User: The target is glutamine-binding periplasmic protein from Bacillota.

Target sequence: MLINKKWITAALLVTTTAAALTGCGSSETATHSDKPLIVGTEPSFPPFEMTENDTYVGFDIDLANAIGEKLGRKVEIKTMGFDALIPALKSGQIDLIASAMSATEERKKQVDFTDPYYIGGSVIVVRKDNTDIRGWDDITGKTVAVQAGSKPADFAEKQGALLKQFDANYQCLQELQVGASEAAALDKAVALYYISKGGLSDLKVVGEPKKLAGSAMAINKGNEKELKEINAALQAMKKDGTYTKLYQKWFGVEPTPEELQ

Starting binder: EKTLRERAESAAQSALEKIQAQLKKDPGSKLAKEFLERLFELYVEFLEIEQKYPDDTDDNPELSEILEKFEQLSRMFDAEFRDDR

Here is the predicted structure of the unmutated complex.
Amino acid sequence: MLINKKWITAALLVTTTAAALTGCGSSETATHSDKPLIVGTEPSFPPFEMTENDTYVGFDIDLANAIGEKLGRKVEIKTMGFDALIPALKSGQIDLIASAMSATEERKKQVDFTDPYYIGGSVIVVRKDNTDIRGWDDITGKTVAVQAGSKPADFAEKQGALLKQFDANYQCLQELQVGASEAAALDKAVALYYISKGGLSDLKVVGEPKKLAGSAMAINKGNEKELKEINAALQAMKKDGTYTKLYQKWFGVEPTPEELQ
Amino acid sequence: EKTLRERAESAAQSALEKIQAQLKKDPGSKLAKEFLERLFELYVEFLEIEQKYPDDTDDNPELSEILEKFEQLSRMFDAEFRDDR
């Protein structure tokens, strides 16, 4: 039930005095090793980038900072709308995008991408004690909680599951946790975020994702040396265990063999 | 240098703007309306904390807790209303 309009109006009046002018930072493009690596992100995409204690945190933020350490460059986070990221990269306002971005063929025409650092898609979730359902091939005839109108709902329906539809993904996982469905189907990153951070540690992701989607960082065209250095930093972190520690911190599980390559 | 009170207010305002933007795109969204209702319940709690501790702006565990609740609501909203990237 909606809160009384009088309280809504009072809340809005209290907040009108804090017009934060987002001043554009320096227009100077950093190309020197003493200059910060300016990383653009849109921080509404947990657990990749989000706000916690009025600071920007997440898997992408930690990876960017670790890359900066490997390169001997201080990292500075600059936030903007997602659709502004590629234009900002091309104009030199930022040096790198770290925002869970898919390296689509259209985007590759505009910018260059690192090797992928995350592989997502639609996944099946079960209770940890489940031994019957090992992935998408095992949900035929099973009760599967899904968010209504979602791609995982469509995939589960095509697989012959008995759908239980909910408005929110967290409702799907709660349904699964209490044993009212045999599985849930949803986005991998959302599932892992709720499992690791939402108190649903008795659930697990099983099998391979459908419709694999890789995330990569973006850099402007013409920076092949810097791109190679960033890819080398990512590989070094995969070899020295830094990547795995950051992956476990934000997703609560080990990266896959494909993500470690 | 924002105080805890200022950060809590800013987090509530940011969540409100996102939820209102979603409701403008889809006025019939039951889920977005549920998030708005939860936000207003939290904001009433915040106002009660401010009334109870009118001079506390920084070193109050109830302010720290309500800031966390606003931010958690915002993160859950973002997880449920994801755009393709």
């Amino acid at each position: 039930m909606l809160i009384n309009k009088k309280w809504i109006t009072a809340a809005l009046l209290v907040t009108t005095t804090a017009a934060a002018l987002t001043g554009c930072g320096s227009s100077e493009t950093a190309t020197h090793s003493d200059k910060p690596l300016i990383v653009g992100t849109e921080p509404s995409f947990p657990p990749f980038e989000m706000t916690e204690n009025d600071t920007y945190v997440g898997f992408d933020i930690d990876l960017a900072n670790a890359i900066g350490e490997k390169l001997g460059r201080k990292v500075e986070i600059k936030t903007m709308g997602f659709d502004a990221l590629i234009p900002a990269l091309k104009s030199g306002q930022i040096d790198l995008i770290a925002s869970a971005m898919s390296a689509t063929e259209e985007r590759k025409k505009q910018v260059d991408f690192t090797d992928p650092y995350y592989i997502g898609g639609s996944v099946i979730v079960v209770r940890k004690d489940n031994t019957d359902i090992r992935g998408w091939d095992d949900i035929t005839g099973k009760t599967v909680a899904v968010q209504a109108g979602s791609k995982p709902a469509d995939f589960a329906e095509k697989q012959g599951a008995l759908l239980k539809q909910f408005d929110a993904n967290y409702q799907c996982l709660q349904e699964l946790q209490v044993g009212a469905s045999e599985a849930a189907a949803l986005d991998k990153a959302v599932a892992l975020y709720y499992i690791s951070k939402g108190g649903l540690s008795d659930l697990k992701v099983v099998g391979e994702p459908k419709k694999l989607a890789g995330s990569a960082m973006a850099i402007n065209k013409g920076n092949e040396k810097e791109l190679k250095e960033i890819n080398a930093a990512l590989q070094a972190m995969k070899k020295d265990g830094t990547y795995t520690k950051l992956y476990q911190k934000w997703f609560g599980v080990e990266p896959t063999p494909e993500e470690l390559q | 240098e924002k105080t805890l009170r200022e950060r809590a207010e800013s987090a509530a305002q940011s969540a409100l703007e996102k939820i209102q933007a979603q409701l403008k795109k889809d006025p019939g969204s039951k889920l977005a309306k549920e998030f708005l209702e939860r936000l207003f319940e939290l904001y009433v709690e915040f106002l009660e904390i401010e009334q109870k501790y009118p001079d506390d702006t920084d070193d109050n565990p109830e302010l720290s807790e309500i800031l966390e609740k606003f931010e958690q609501l915002s993160r859950m909203f973002d997880a449920e209303f994801r755009d393709d990237r």

Model: All structures and binding effects here come from computation, not measurement.

User: Would changing the binder's arginine 7 to lysine, phenylalanine 40 to glutamate and arginine 75 to aspartate be a step backward?

Model: No, the prediction is more like standing still, so the starting design remains the incumbent. Lys7 still reaches target Asn53 and Asp54, while Glu40 trades target Ile8 for Lys5. Asp75 gives up hydrogen bonds to target Thr51 and Tyr193, suggesting these are dispensable.

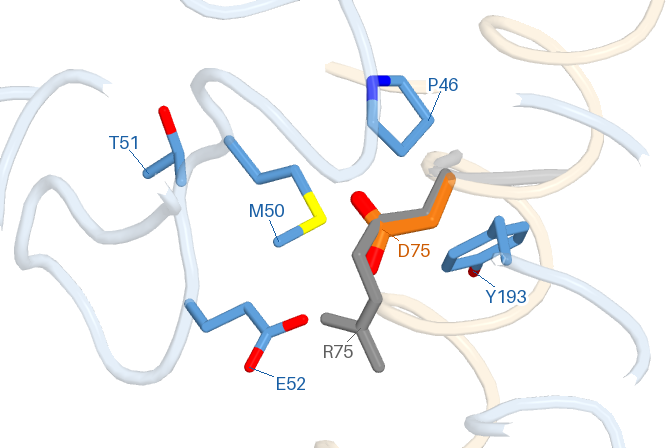
Arginine 75 to aspartate near Met50, Thr51 and Tyr193, with the old side chain gray, the new orange and target residues blue. In every panel, a dashed line is a polar contact in that particular model; the text counts only contacts that most of the models share.

User: Does changing arginine 7 to asparagine, alanine 79 to glutamate, glutamate 80 to leucine and arginine 85 to tryptophan impair binding?

Model: Yes, predicted binding is badly impaired, with no reliable pose. The incumbent's Glu80 hydrogen-bonds to target Asn169, Tyr170 and Tyr194, and its Arg85 forms salt bridges with target Glu42 and Glu49. Hydrophobic replacements probably cannot sustain these networks.

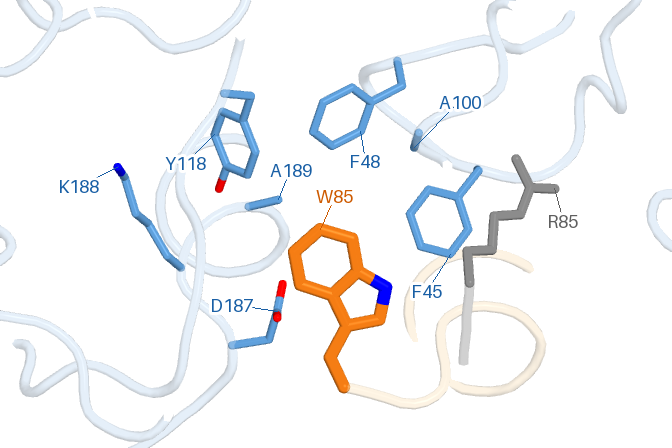
Arginine 85 to tryptophan, overlaid on the incumbent's pose near target Phe45 and Ala100.

User: Does changing phenylalanine 35 to serine, glutamate 37 to leucine, arginine 38 to serine and aspartate 78 to serine strengthen the hold?

Model: No, modelled binding gets much weaker, and placement is uncertain. The incumbent's Asp78 rests against target Ser44 and Pro46, and its Phe35 grazes Tyr170. Serines may leave gaps there.

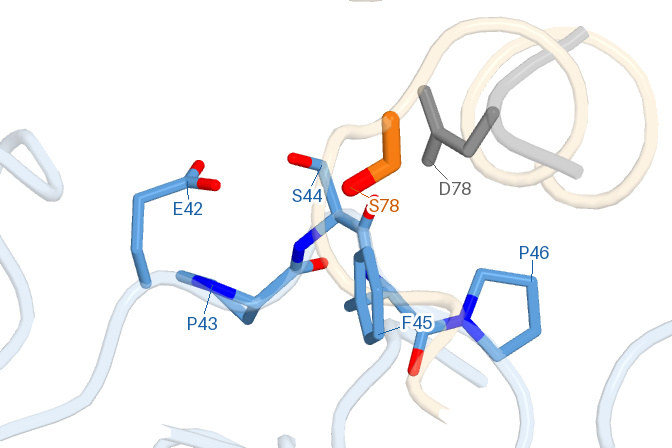
Aspartate 78 to serine, overlaid on the incumbent's pose near target Ser44 and Pro46.

User: Would glutamate 41 to aspartate, alanine 79 to valine and arginine 85 to isoleucine be a setback?

Model: Yes, predicted binding worsens. Val79 extends alanine's contact with target Tyr194 to Pro46, Val190 and Tyr193. Ile85 still meets target Phe45, Phe82 and Ala100 but loses both salt bridges, which may outweigh the extra packing.

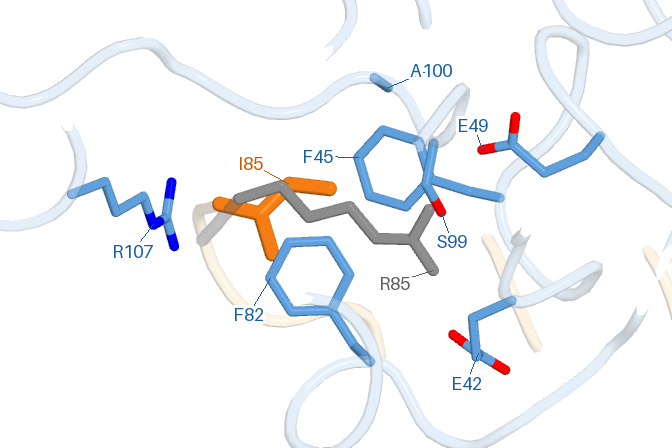
Arginine 85 to isoleucine near target Glu42, Phe45 and Glu49.

User: Do leucine 31 to phenylalanine, leucine 67 to histidine and arginine 75 to tyrosine impair binding?

Model: Yes, severely, in the prediction. Phe31 adds contact with target Gln171, His67 hydrogen-bonds to target Asn53, and Tyr75 loses the bond to target Tyr193. The aspartate variant tolerates that same loss, so the contacts leave this drop unexplained.

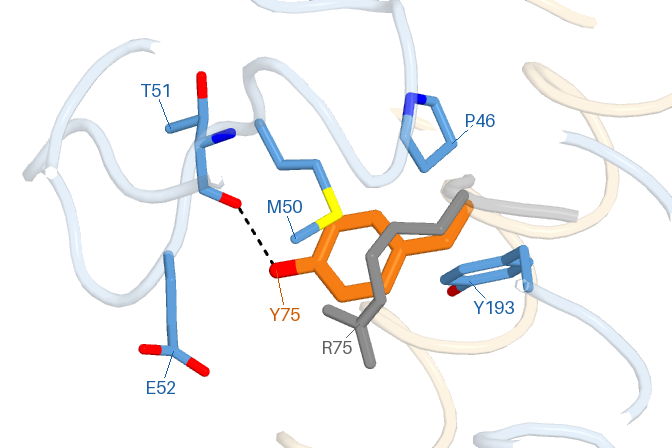
Arginine 75 to tyrosine near target Met50, Thr51 and Tyr193.

User: Do lysine 2 to tyrosine, leucine 31 to glutamate, glutamate 80 to aspartate and arginine 85 to leucine tighten the grip?

Model: No, computed binding is far weaker, without a dependable pose. Asp80 may be too short for glutamate's hydrogen bonds, Leu85 cannot form salt bridges, and Glu31 puts an acid where leucine touches target Asp167.

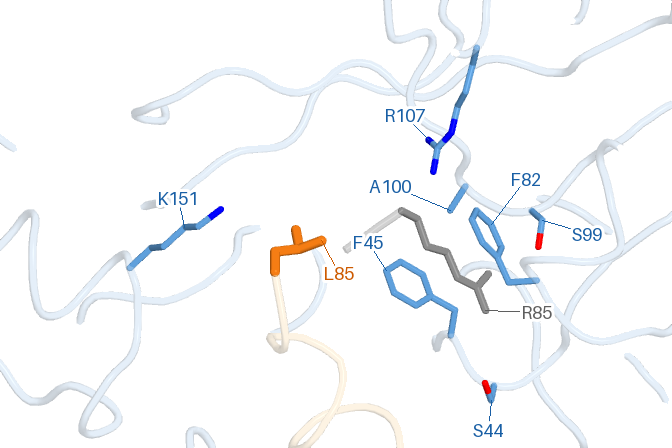
Arginine 85 to leucine, overlaid on the incumbent's pose near target Phe45, Phe82 and Ser99.

User: Would arginine 7 to histidine, glutamate 37 to tryptophan and arginine 82 to tryptophan be a step backward?

Model: Yes, a large one is predicted. His7 moves its hydrogen bond from target Asn53 to Asp54. Trp82 keeps contact with target Phe45 and Val190 but loses arginine's bond to the Pro46 backbone. The pose shifts, possibly to accommodate the ring.

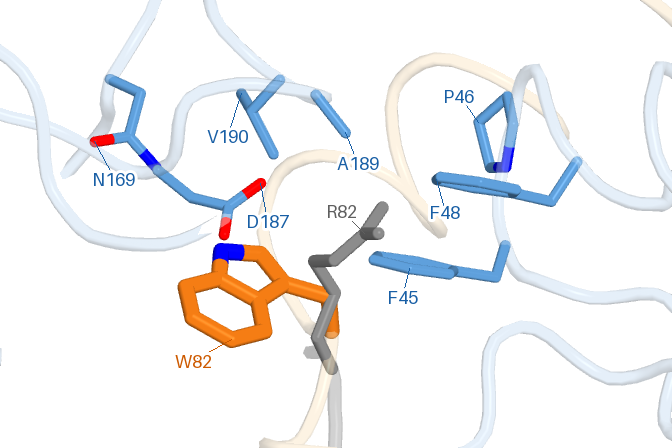
Arginine 82 to tryptophan near target Phe45, Pro46 and Val190.

User: Is binding impaired by phenylalanine 35 to aspartate, glutamate 37 to leucine and glutamate 71 to tyrosine?

Model: Yes, predicted binding falls sharply, leaving no trustworthy pose. The incumbent's Glu71 hydrogen-bonds to the backbone of target Asn53 and Asp54, which tyrosine may fit poorly. Asp35 also replaces a hydrophobic ring with a charge.

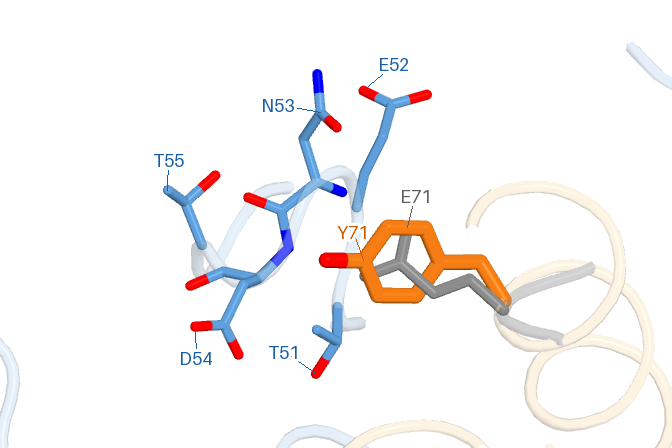
Glutamate 71 to tyrosine, overlaid on the incumbent's pose near target Asn53 and Asp54.

User: Do leucine 16 to phenylalanine, glutamate 71 to leucine, arginine 75 to leucine and glutamate 80 to arginine strengthen binding?

Model: No, it is expected to be much weaker, and the docking is unresolved. Leu71 has no polar group for the backbone of target Asn53, and Arg80 replaces a hydrogen-bond acceptor with a donor, plausibly a mismatch for target Asn169 and Tyr170.

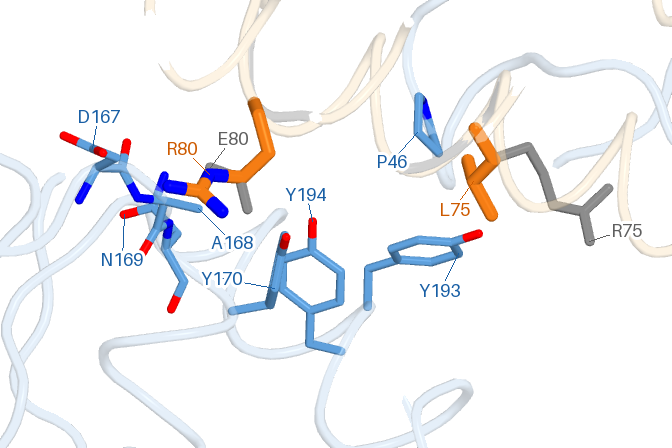
Glutamate 80 to arginine and arginine 75 to leucine, overlaid on the incumbent's pose near target Asn169, Tyr170 and Tyr193.

User: Would arginine 7 to lysine, phenylalanine 40 to tyrosine, glutamate 80 to tyrosine and arginine 82 to phenylalanine lose ground?

Model: Yes, modelled binding worsens greatly, with no convincing placement. Lys7 also appears in a neutral variant, so suspicion falls more on the rings replacing the binder's hydrogen-bonding Glu80 and Arg82.

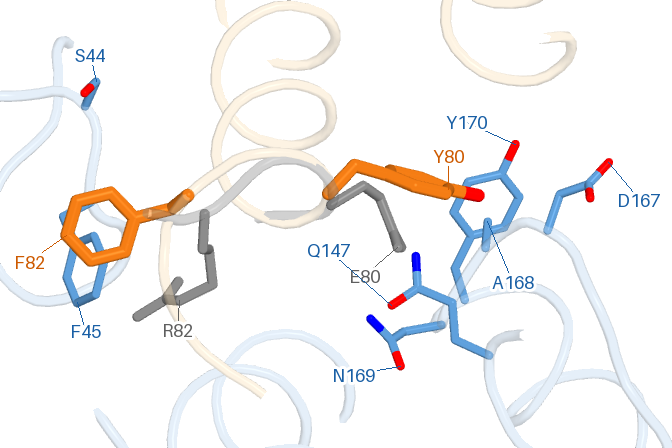
Glutamate 80 to tyrosine and arginine 82 to phenylalanine, overlaid on the incumbent's pose near target Phe45, Asn169 and Tyr170.

User: Do glutamate 37 to proline, glutamate 41 to alanine and arginine 85 to lysine impair binding?

Model: Yes, the predicted loss is large. Lys85 keeps the salt bridge to target Glu42 but loses Glu49 and Ser99, so charge alone seems insufficient. The other two positions make no lasting target contact, though proline could disrupt the binder's second helix.

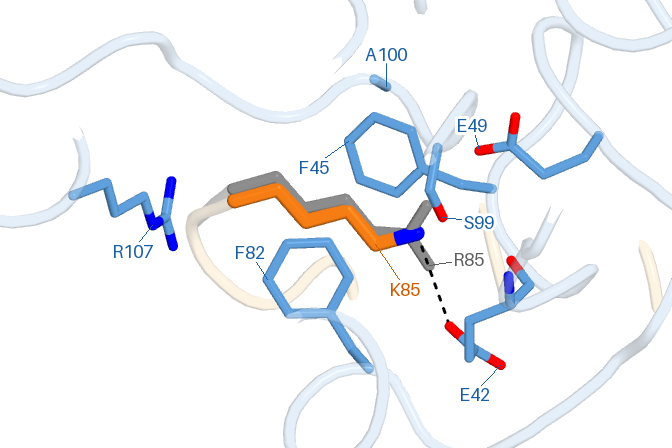
Arginine 85 to lysine near target Glu42, Glu49 and Ser99.

User: Do glutamine 13 to glutamate, glutamate 71 to aspartate and alanine 79 to isoleucine strengthen the hold?

Model: Yes, predicted binding strengthens, and this variant becomes the incumbent. The pose shifts, Asp71 keeps the backbone bond to target Asn53, and Glu13 only brushes the target. Like valine, Ile79 reaches target Pro46, Val190, Tyr193 and Tyr194, now with binder Arg85 intact. Filling that hydrophobic patch probably helps, though no variant isolates it.

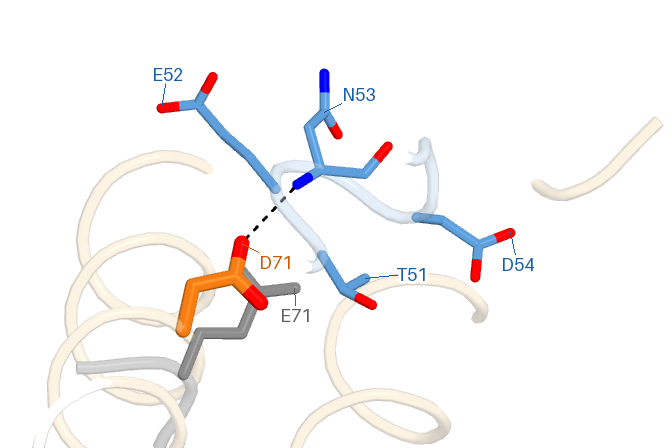
Glutamate 71 to aspartate near target Glu52 and Asn53.

User: Would glutamate 9 to phenylalanine, serine 10 to arginine, glutamate 13 to glutamine and methionine 76 to glutamine be a step backward?

Model: Yes, computed binding worsens. Arg10 gains a salt bridge to target Asp54, and Gln76 touches target Tyr194 as well as Tyr170. However, the pose shifts and binder Lys2 and Leu47 lose packing, so the cause is unclear.

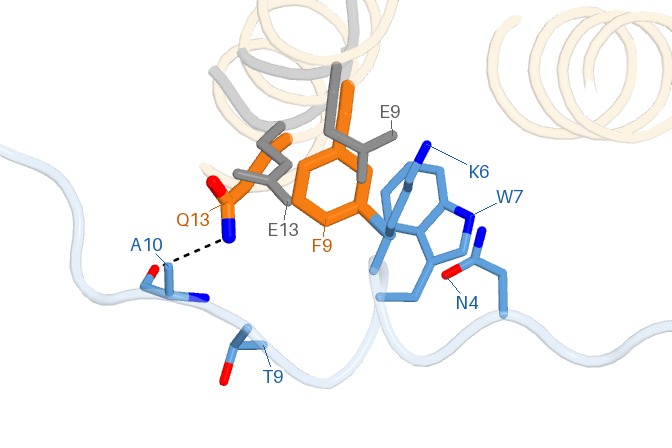
Glutamate 13 to glutamine and glutamate 9 to phenylalanine near target Asn4, Lys6 and Trp7.

User: Do lysine 2 to phenylalanine, glutamate 9 to phenylalanine, glutamine 20 to valine and aspartate 78 to histidine impair binding?

Model: Yes, the prediction is far worse. Phe2 forfeits the salt bridge to target Asp54, and binder Arg7 lets go of target Asn53, perhaps loosening that end. His78 retains aspartate's contacts with target Ser44 and Pro46, leaving its role uncertain.

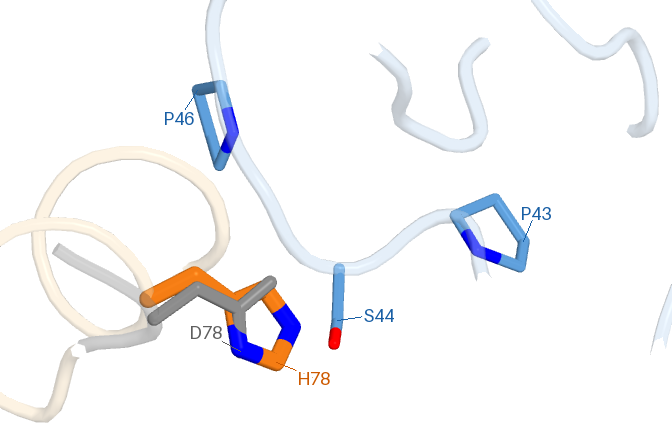
Aspartate 78 to histidine near target Ser44 and Pro46.

User: Do serine 14 to arginine, leucine 23 to phenylalanine, serine 74 to asparagine and arginine 75 to serine strengthen binding?

Model: Yes, modelled binding improves, making this the incumbent. Where serine makes no steady contact, Arg14 lies against target Thr51 and pairs with Asp54, a plausible source of the gain. Ser75 sits against target Pro46 and Tyr193 without arginine's hydrogen bond. Phe23 and Asn74 make little or no contact.

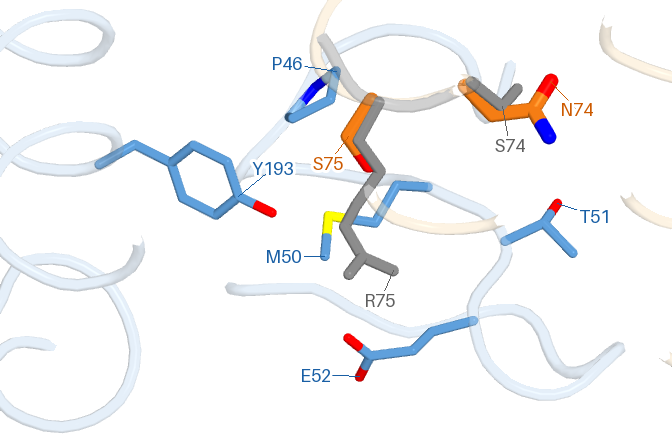
Arginine 75 to serine and serine 74 to asparagine near target Pro46, Met50 and Tyr193.

User: Would glutamine 20 to glutamate, arginine 38 to methionine and aspartate 83 to lysine be a setback?

Model: No, predicted binding stays about level, and the incumbent stands. The new side chains only skim the target, and a new hydrogen bond from binder Glu34 to target Tyr170 brings no evident benefit.

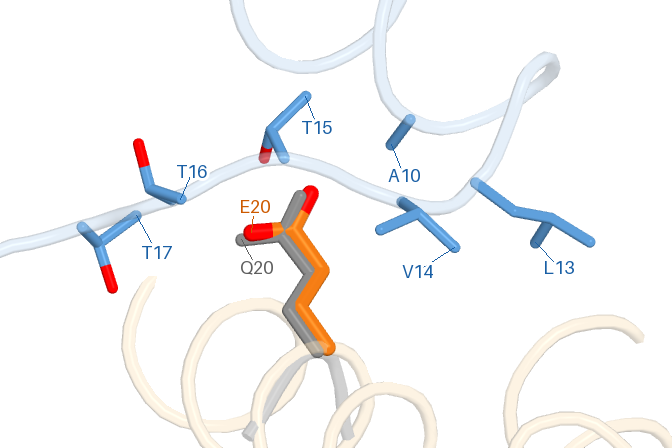
Glutamine 20 to glutamate near target Ala10 and Leu13.

User: Which design is best overall?

Model: The incumbent, whose interface is confidently predicted. It carries Glu13, Asp71 and Ile79 from one variant, and Arg14, Phe23, Asn74 and Ser75 from another.

Its sequence is: EKTLRERAESAAERALEKIQAQFKKDPGSKLAKEFLERLFELYVEFLEIEQKYPDDTDDNPELSEILEKFDQLNSMFDIEFRDDR

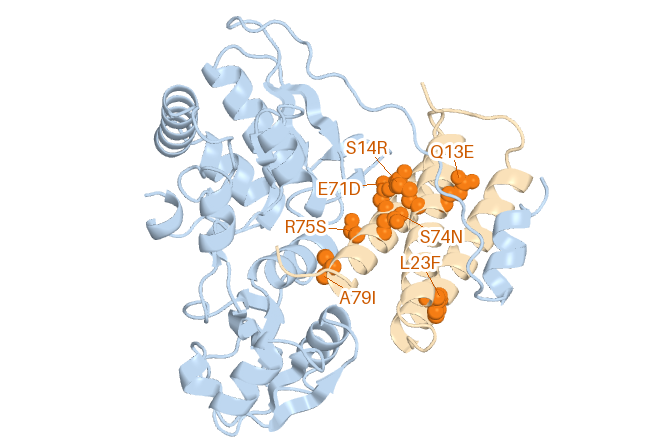
The final complex, with target pale blue, binder pale orange and side chains differing from the start as orange spheres.

User: What does this target want from a binder?

Model: The predictions favor keeping binder Arg85 for target Glu42, Glu49 and Ser99, Glu80 for target Asn169, Tyr170 and Tyr194, and Arg82 for target Pro46 and Asp187. They also favor a branched hydrophobe at 79 against target Val190 and its neighboring tyrosines, an acid at 71 for the target's Asn53 backbone, and positive side chains at 2 and 14 for target Asp54. Binder Leu16 and Phe40 supply hydrophobic packing around target Trp7, while position 75 can be small.

Avoid replacing binder Glu80, Arg82 or Arg85, even conservatively, and be wary of altering Leu31, Phe35, Glu37 or Asp78. Every variant changing one of these is predicted to bind worse, although changes always come in groups, so each position's importance remains an inference.